A tryptophan on a β-strand, with a leucine and a methionine nearby, marked the site addressed by a nanobody (VHH) on the target, a protein kinase domain-containing protein. The sequence used may represent one domain of that protein.

Target: MINHGKVRSTEKPENILIDEKSVWVHTNIEPICETIDEHEFNGYEYDMIQYDKDEYIKYITENQNQQITDVQLALVEIYESMGV

Starting nanobody: QVQLVESGGGLVQTGGSLRLSCAASGRTSSIKSMGWFRQAPGKEREFVSSIILATGAAFYANSVKGRFTISRDNAKNTVYLQMNSLKAEDTAVYYCAAAGTYTDDHDDENYYDYWGQGTQVTVSS

Predicted structure:
């Protein structure tokens, strides 16, 4: 996994892009227009993380398991709050 | 076997603009990223900008951020460097570089496998 941090492009990125070797995850995509000395930069700024394909599968599997666990814990808390 | 040919260098006044092009030929499918470095007389070659060809994501040295814009045209195997608000400090030979891998070492010249011959950019007042 390589976290490239905040990056820029003149092109709007896809949320997830899969190429030959990598899965690129783009988040917090915002259009930007900056003017310096009467010159405009028009494009996009976003967060970019690069995964190997095996790393991405592991990442999404672990994230799904955590979401399932969070739902299970929330259900227990709700049930207990209802009392006897 | 990848060949890189820069063009668009020249003489320009402070505050002016110039657009560099770098055309790649040969086994261009092996290239994953391209970038620009520059070398002023008596100085070490330094990173300017790079772009990931799969995504179009761009990186910039702090000294050029906001003034320079790198872009790609994958159909032409070409990257461009739009240089605006040029300063005397931007005077250098500009080299195009290409790499066959993706890393977070994009600002390290040793990361790049292929180099052009360079194009002179001169900024005068």
């Amino acid at each position: 996994m390589i976290n490239h941090g905040k990056v820029r492009s003149t092109e709007k990125p896809e949320n997830i892009l899969i190429d030959e070797k990598s899965v690129w995850v783009h988040t917090n995509i915002e259009p930007i227009c900056e003017t310096i000395d009467e010159h405009e930069f028009n494009g996009y700024e976003y967060d970019m993380i690069q995964y190997d394909k095996d790393e991405y599968i592991k990442y999404i599997t672990e994230n799904q398991n955590q979401q399932i666990t969070d739902v299970q814990l929330a259900l227990v808390e709700i049930y207990e709050s209802m009392g006897v | 076997q990848v060949q890189l040919v820069e063009s668009g260098g020249g003489l320009v006044q402070t505050g002016g603009s110039l657009r560099l092009s770098c055309a790649a030929s040969g086994r261009t499918s092996s290239i994953k990223s391209m970038g620009w470095f520059r070398q002023a007389p008596g100085k070490e070659r330094e990173f300017v900008s790079s772009i990931i060809l799969a995504t179009g994501a761009a990186f910039y040295a702090n000294s050029v951020k906001g003034r320079f814009t790198i872009s790609r045209d994958n159909a032409k195997n070409t990257v461009y460097l739009q240089m605006n608000s040029l300063k005397a400090e931007d005077t250098a030979v500009y080299y195009c570089a290409a790499a066959g891998t993706y890393t977070d070492d994009h600002d390290d010249e040793n990361y790049y496998d292929y180099w052009g011959q360079g194009t002179q950019v001169t900024v005068s007042s």

All structures and effects on binding described here were predicted by computation, not measured. Residues are numbered sequentially along each chain, without an antibody numbering scheme, and every mutation was in the binder.

The first mutant, A57E/D104M, changed Ala57 in CDR2, which lay against target Val7 and Met48, and Asp104 in CDR3, which grazed target Ile2. It ranked far worse than the starting design. No reliable pose emerged, possibly because glutamate brought bulk and charge to a nonpolar patch, although the two mutations were not separated.

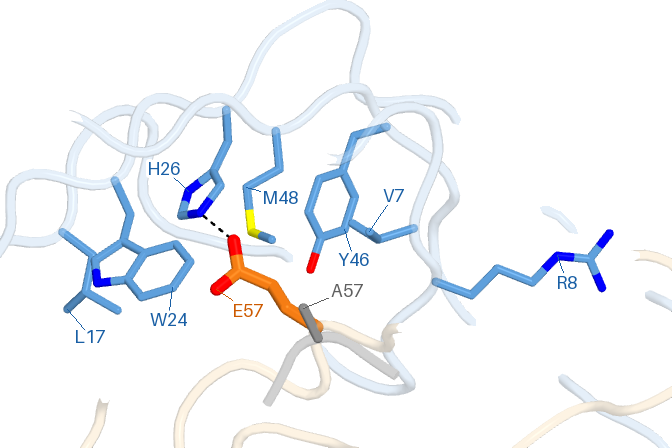
A57E, with the old side chain in gray, the new one in orange and target residues, including Val7 and Met48, in blue. Each close-up shows one of several predicted models, with close polar atoms joined by dashes; only those that persist from model to model count as bonds in the text.

Y102M removed a CDR3 tyrosine that hydrogen-bonded to target Asp19 and rested on Trp24 and Gln50. The ranking hardly moved. Methionine only brushed target Ile2, Trp24 and Gln50, and binder Lys32 lost its salt bridge to target Glu20. The contacts did not explain this tolerance.

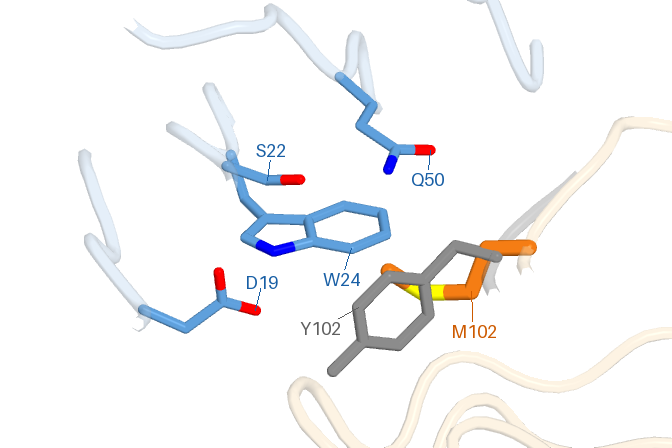
Y102M beside target Asp19, Trp24 and Gln50.

A57T altered only the alanine facing target Val7 and Met48. The calculation strongly disfavored it. The nanobody could not be placed with confidence, suggesting that even a small branched side chain was too much here.

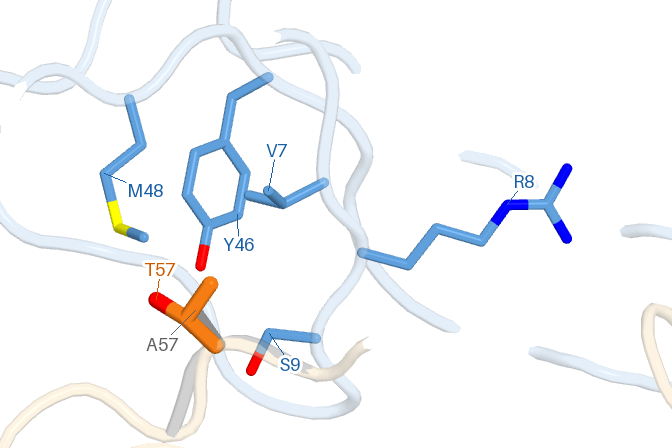
A57T laid onto the earlier design's pose, near target Val7 and Met48.

In T55S, the CDR2 threonine contacting target Leu17 and Trp24 lost its methyl group. This mutant ranked worse. Serine made only glancing contacts with target Ser9, Leu17, His26, Tyr46 and Met48, so the methyl had probably supplied useful nonpolar packing.

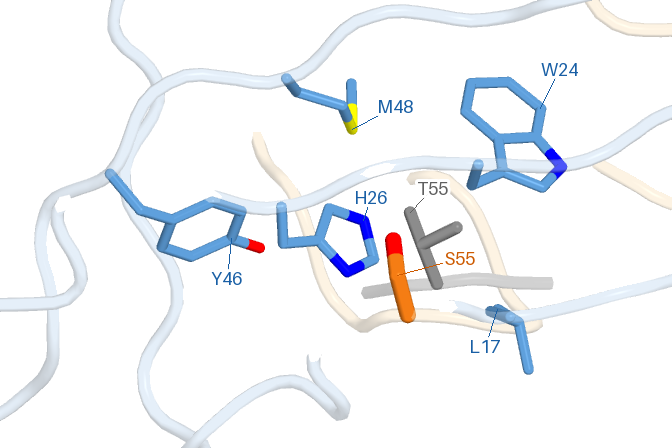
T55S among target Leu17, Trp24, His26, Tyr46 and Met48.

M34V/T101S changed a CDR1 and a CDR3 residue, neither in steady contact with the target. It ranked about level with the starting design. The replacements also formed no lasting contacts, consistent with that result.

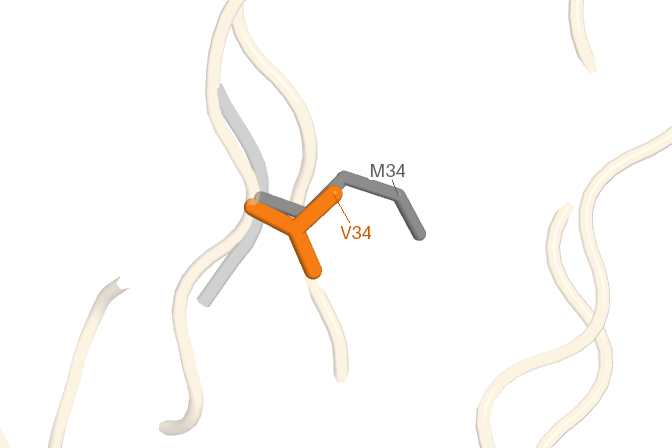
M34V, with no target residue close enough to draw.

A54R/G56R put arginines in place of CDR2 Ala54, which lightly touched target Leu17 and Asp19, and Gly56, whose backbone hydrogen-bonded to target Ser9. The pair was disfavored. Arg54 met target Leu17 and Asp19 and bonded to the Ile18 backbone, Arg56 formed a salt bridge with target Glu11, and binder His106 bonded to target His4. However, binder Lys32, Arg72 and Tyr102 lost their polar links to target Glu20, Glu11 and Asp19, respectively, and binder Lys65 approached the like-charged target Arg8. These costs may have outweighed the gains.

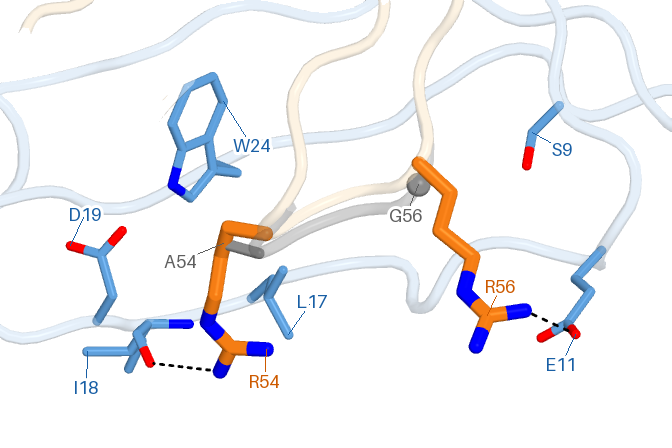
A54R/G56R near target Ser9, Glu11, Leu17, Ile18 and Asp19.

A54P/A58T changed the same Ala54 along with Ala58, which paired backbone to backbone with target Arg8. A worse ranking followed. Thr58 kept that pairing and added a hydrogen bond to the Arg8 backbone, while Pro54 still only skimmed target Leu17 and Asp19. Contacts gave no explanation, though proline may have strained the loop.

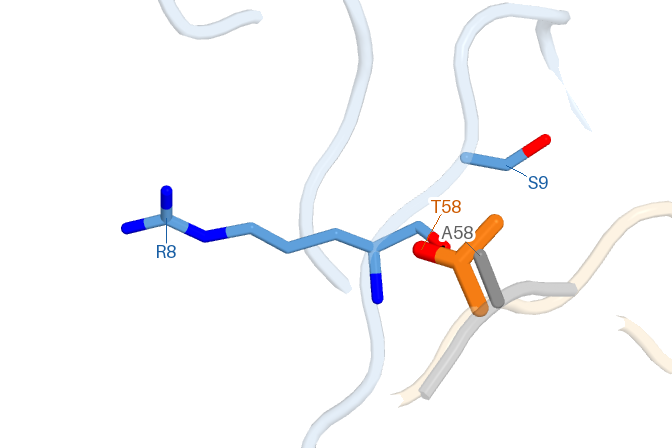
A58T beside target Arg8 and Ser9.

I52G deleted a CDR2 side chain that leaned on target Trp24. It ranked far worse, and no dependable complex was predicted. The isoleucine probably covered the indole ring and helped hold the loop in shape, neither of which glycine could do.

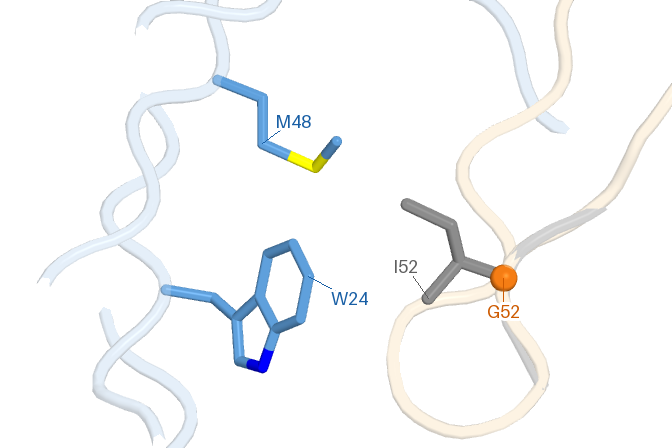
I52G laid onto the earlier design's pose, with target Trp24 and Met48.

A54V/D104N replaced two residues in marginal contact, Ala54 with target Leu17 and Asp19, and Asp104 with target Ile2. The calculation favored this mutant, which became the best design so far. Val54 settled against target Asp19 and Trp24, and Asn104 against Ile2. Closer packing at either position could have accounted for the gain.

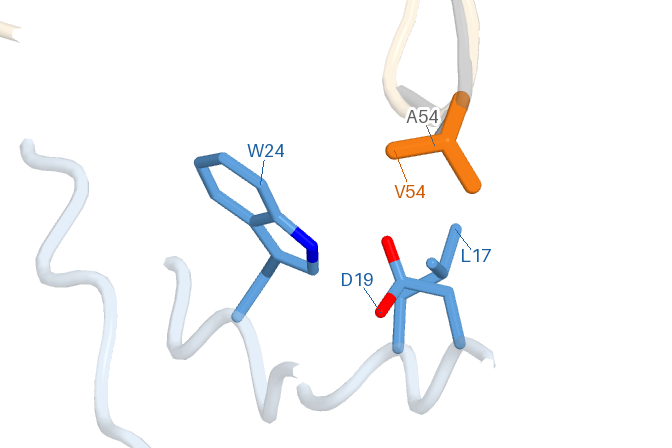
A54V near target Leu17, Asp19 and Trp24.

On that background, V54P exchanged the valine lying against target Asp19 and Trp24. It ranked worse. Proline scarcely reached those residues or target Leu17, suggesting that the valine's packing had mattered.

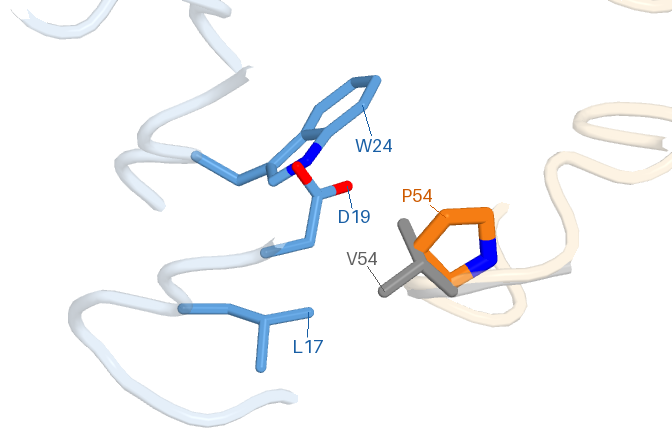
V54P near target Leu17, Asp19 and Trp24.

V54Q substituted a longer, polar side chain for the same valine and was disfavored. Glutamine retained contact with target Asp19 but not Trp24, whose ring seemed better served by a compact, branched hydrocarbon.

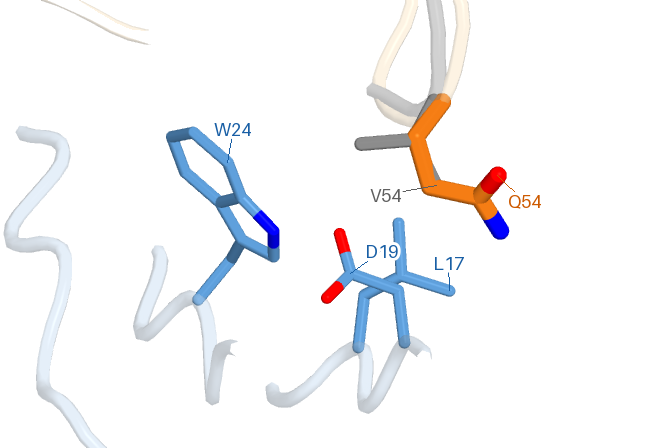
V54Q near target Leu17, Asp19 and Trp24.

S30I changed a CDR1 serine that had no persistent target contact. The mutant ranked better and was carried forward. Ile30 made no steady contact either, and binder Tyr102 lost its hydrogen bond to target Asp19, so the contacts left the improvement unexplained.

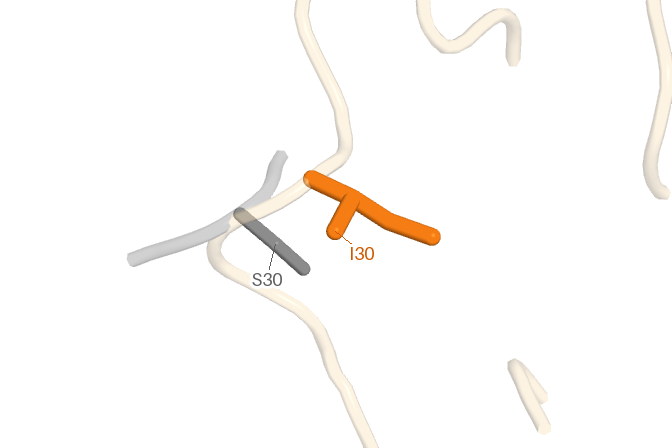
S30I, with no target residue close enough to draw.

T55L enlarged the threonine that by then nestled against target Leu17, Trp24 and Met48. It ranked far worse than the best design so far. Leucine kept the first two contacts but lost Met48, while binder Val54 came away from target Asp19 and Trp24, and binder Arg67 from target Ile36. The extra bulk probably displaced the loop.

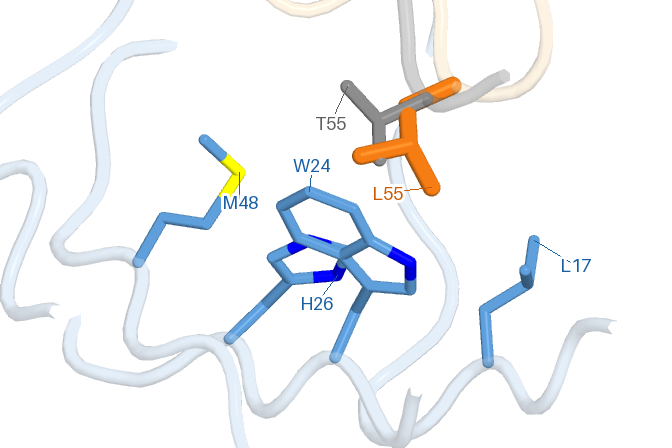
T55L among target Leu17, Trp24, His26 and Met48.

A57G removed the methyl group resting on target Val7 and Met48. It was favored by the calculation and joined the retained mutations. Gly57 only grazed target Val7, Arg8, Tyr46 and Met48, but binder Ile52 gained packing against target His4. Losing the side chain may have let CDR2 seat more comfortably on the strands.

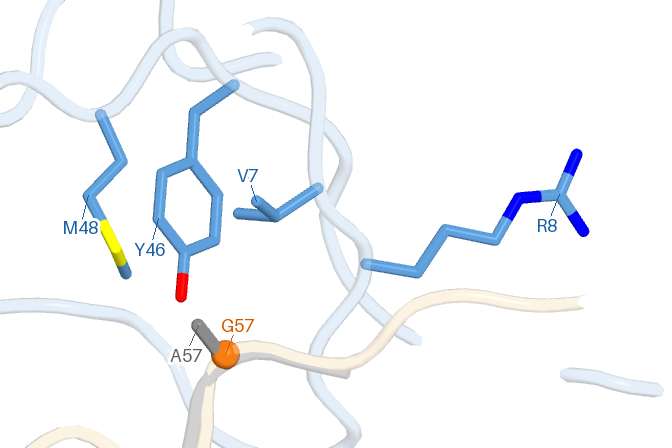
A57G facing target Val7, Arg8, Tyr46 and Met48.

T55I/Y102V altered Thr55, set against target Leu17, Trp24 and Met48, and Tyr102, set against target Trp24 and Gln50. The combination was heavily disfavored. Ile55 additionally reached target His26, whereas Val102 kept only Trp24. Binder Asn104 gained a hydrogen bond to target His4, but binder Ile52 and Thr103 lost their hold on that histidine, and Val54 left target Asp19. Crowding at position 55 was plausible, though neither mutation was isolated.

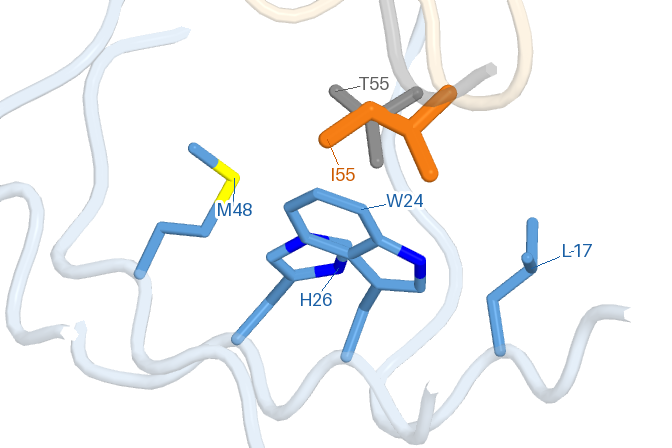
T55I among target Leu17, Trp24, His26 and Met48.

A99M lengthened a CDR3 residue lacking stable target contact. The ranking was essentially unchanged, and the mutation was not kept. Methionine likewise found no partner, presumably because it lay outside the interface.

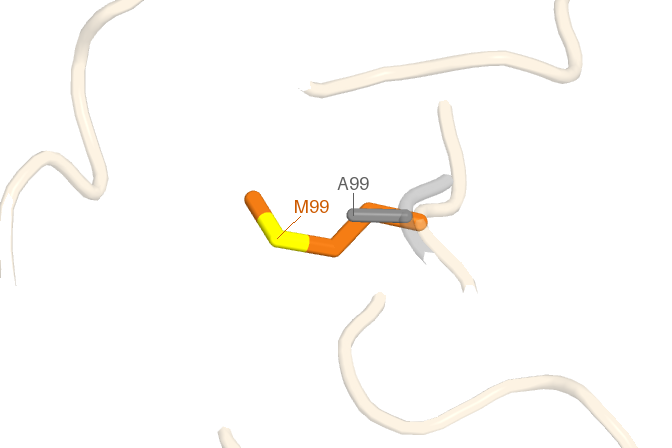
A99M, with no target residue close enough to draw.

T55Y/T103L replaced Thr55, on its patch of target Leu17, Trp24 and Met48, and Thr103, whose backbone bonded to target His4. This mutant ranked far worse. It yielded no trustworthy pose; an oversized ring at position 55 would fit the leucine result, but T103L may also have contributed.

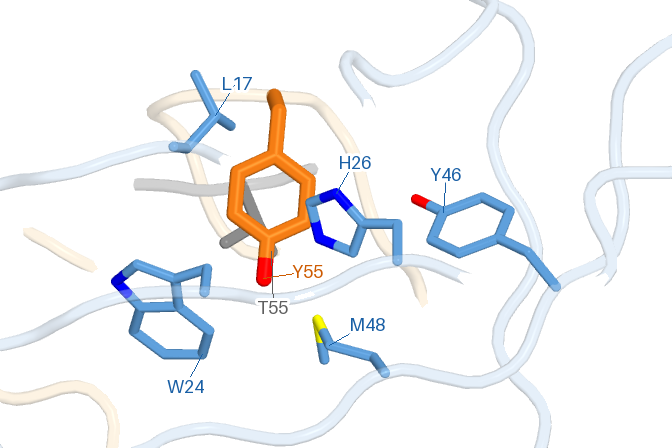
T55Y among target Leu17, Trp24, His26, Tyr46 and Met48.

G57I introduced a branched side chain where glycine had skimmed target Val7, Arg8, Tyr46 and Met48. The calculation strongly disfavored it and gave no convincing placement. Since nonpolar isoleucine fared badly, as threonine had, size appeared to be the obstacle.

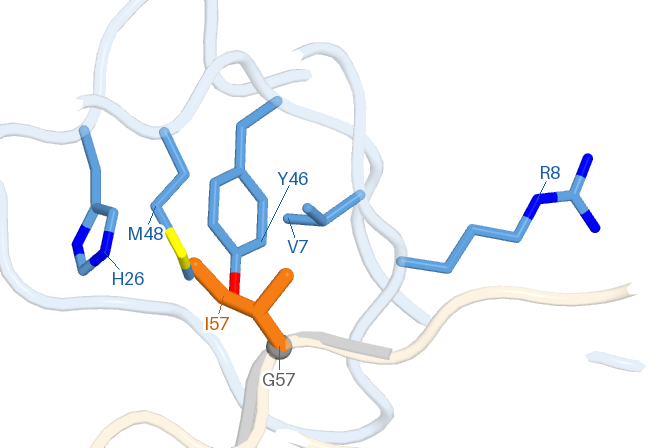
G57I laid onto the earlier design's pose, near target Val7, Arg8, Tyr46 and Met48.

T101S, now tested alone, trimmed a threonine without steady target contact. It ranked about the same and was not retained. Serine also stayed unengaged, suggesting that the methyl group mattered little.

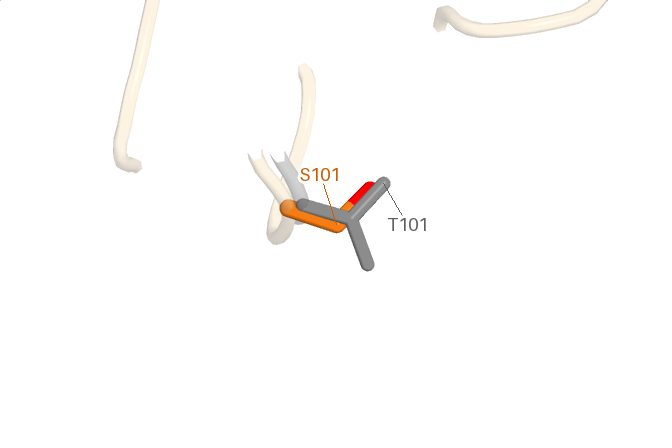
T101S, with no target residue close enough to draw.

The best design overall carried S30I/A54V/A57G/D104N. It ranked far better than the starting nanobody, and its interface was predicted with confidence.

Final nanobody: QVQLVESGGGLVQTGGSLRLSCAASGRTSIIKSMGWFRQAPGKEREFVSSIILVTGGAFYANSVKGRFTISRDNAKNTVYLQMNSLKAEDTAVYYCAAAGTYTNDHDDENYYDYWGQGTQVTVSS

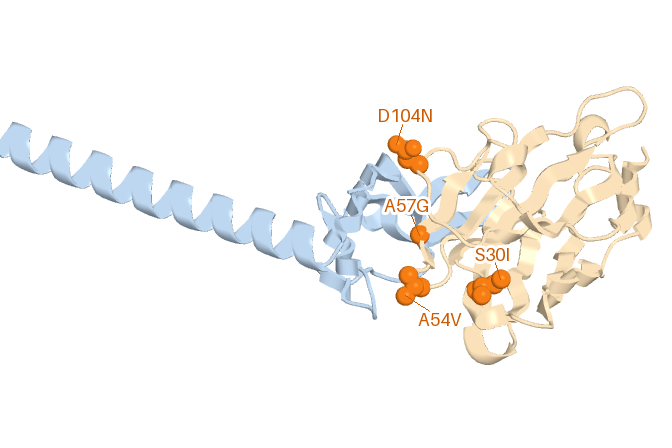
The final complex, with the target in pale blue, the binder in pale orange and side chains that differ from the start as orange spheres.

Taken together, the predictions favored a closely fitted CDR2 over target Trp24, Leu17 and Met48. On the binder, this meant isoleucine at 52, a compact hydrophobic valine at 54, threonine rather than a smaller or larger residue at 55, and glycine at 57. Around this core, the Ala58 backbone paired with target Arg8, Phe59 covered target His4 and Val7, and framework Arg72 formed a salt bridge with target Glu11, while other framework residues met target Ile36, His39 and Phe41. CDR3 added contacts with target Ile2, His4, Trp24 and Gln50, although its Tyr102 could give way to methionine. Isoleucine at binder position 30 was preferred for no evident reason. The calculation argued against bulk at 55 or 57, loss of the side chain at 52, proline or glutamine at 54, and paired arginines at 54 and 56, whose new contacts came with the loss of existing ones.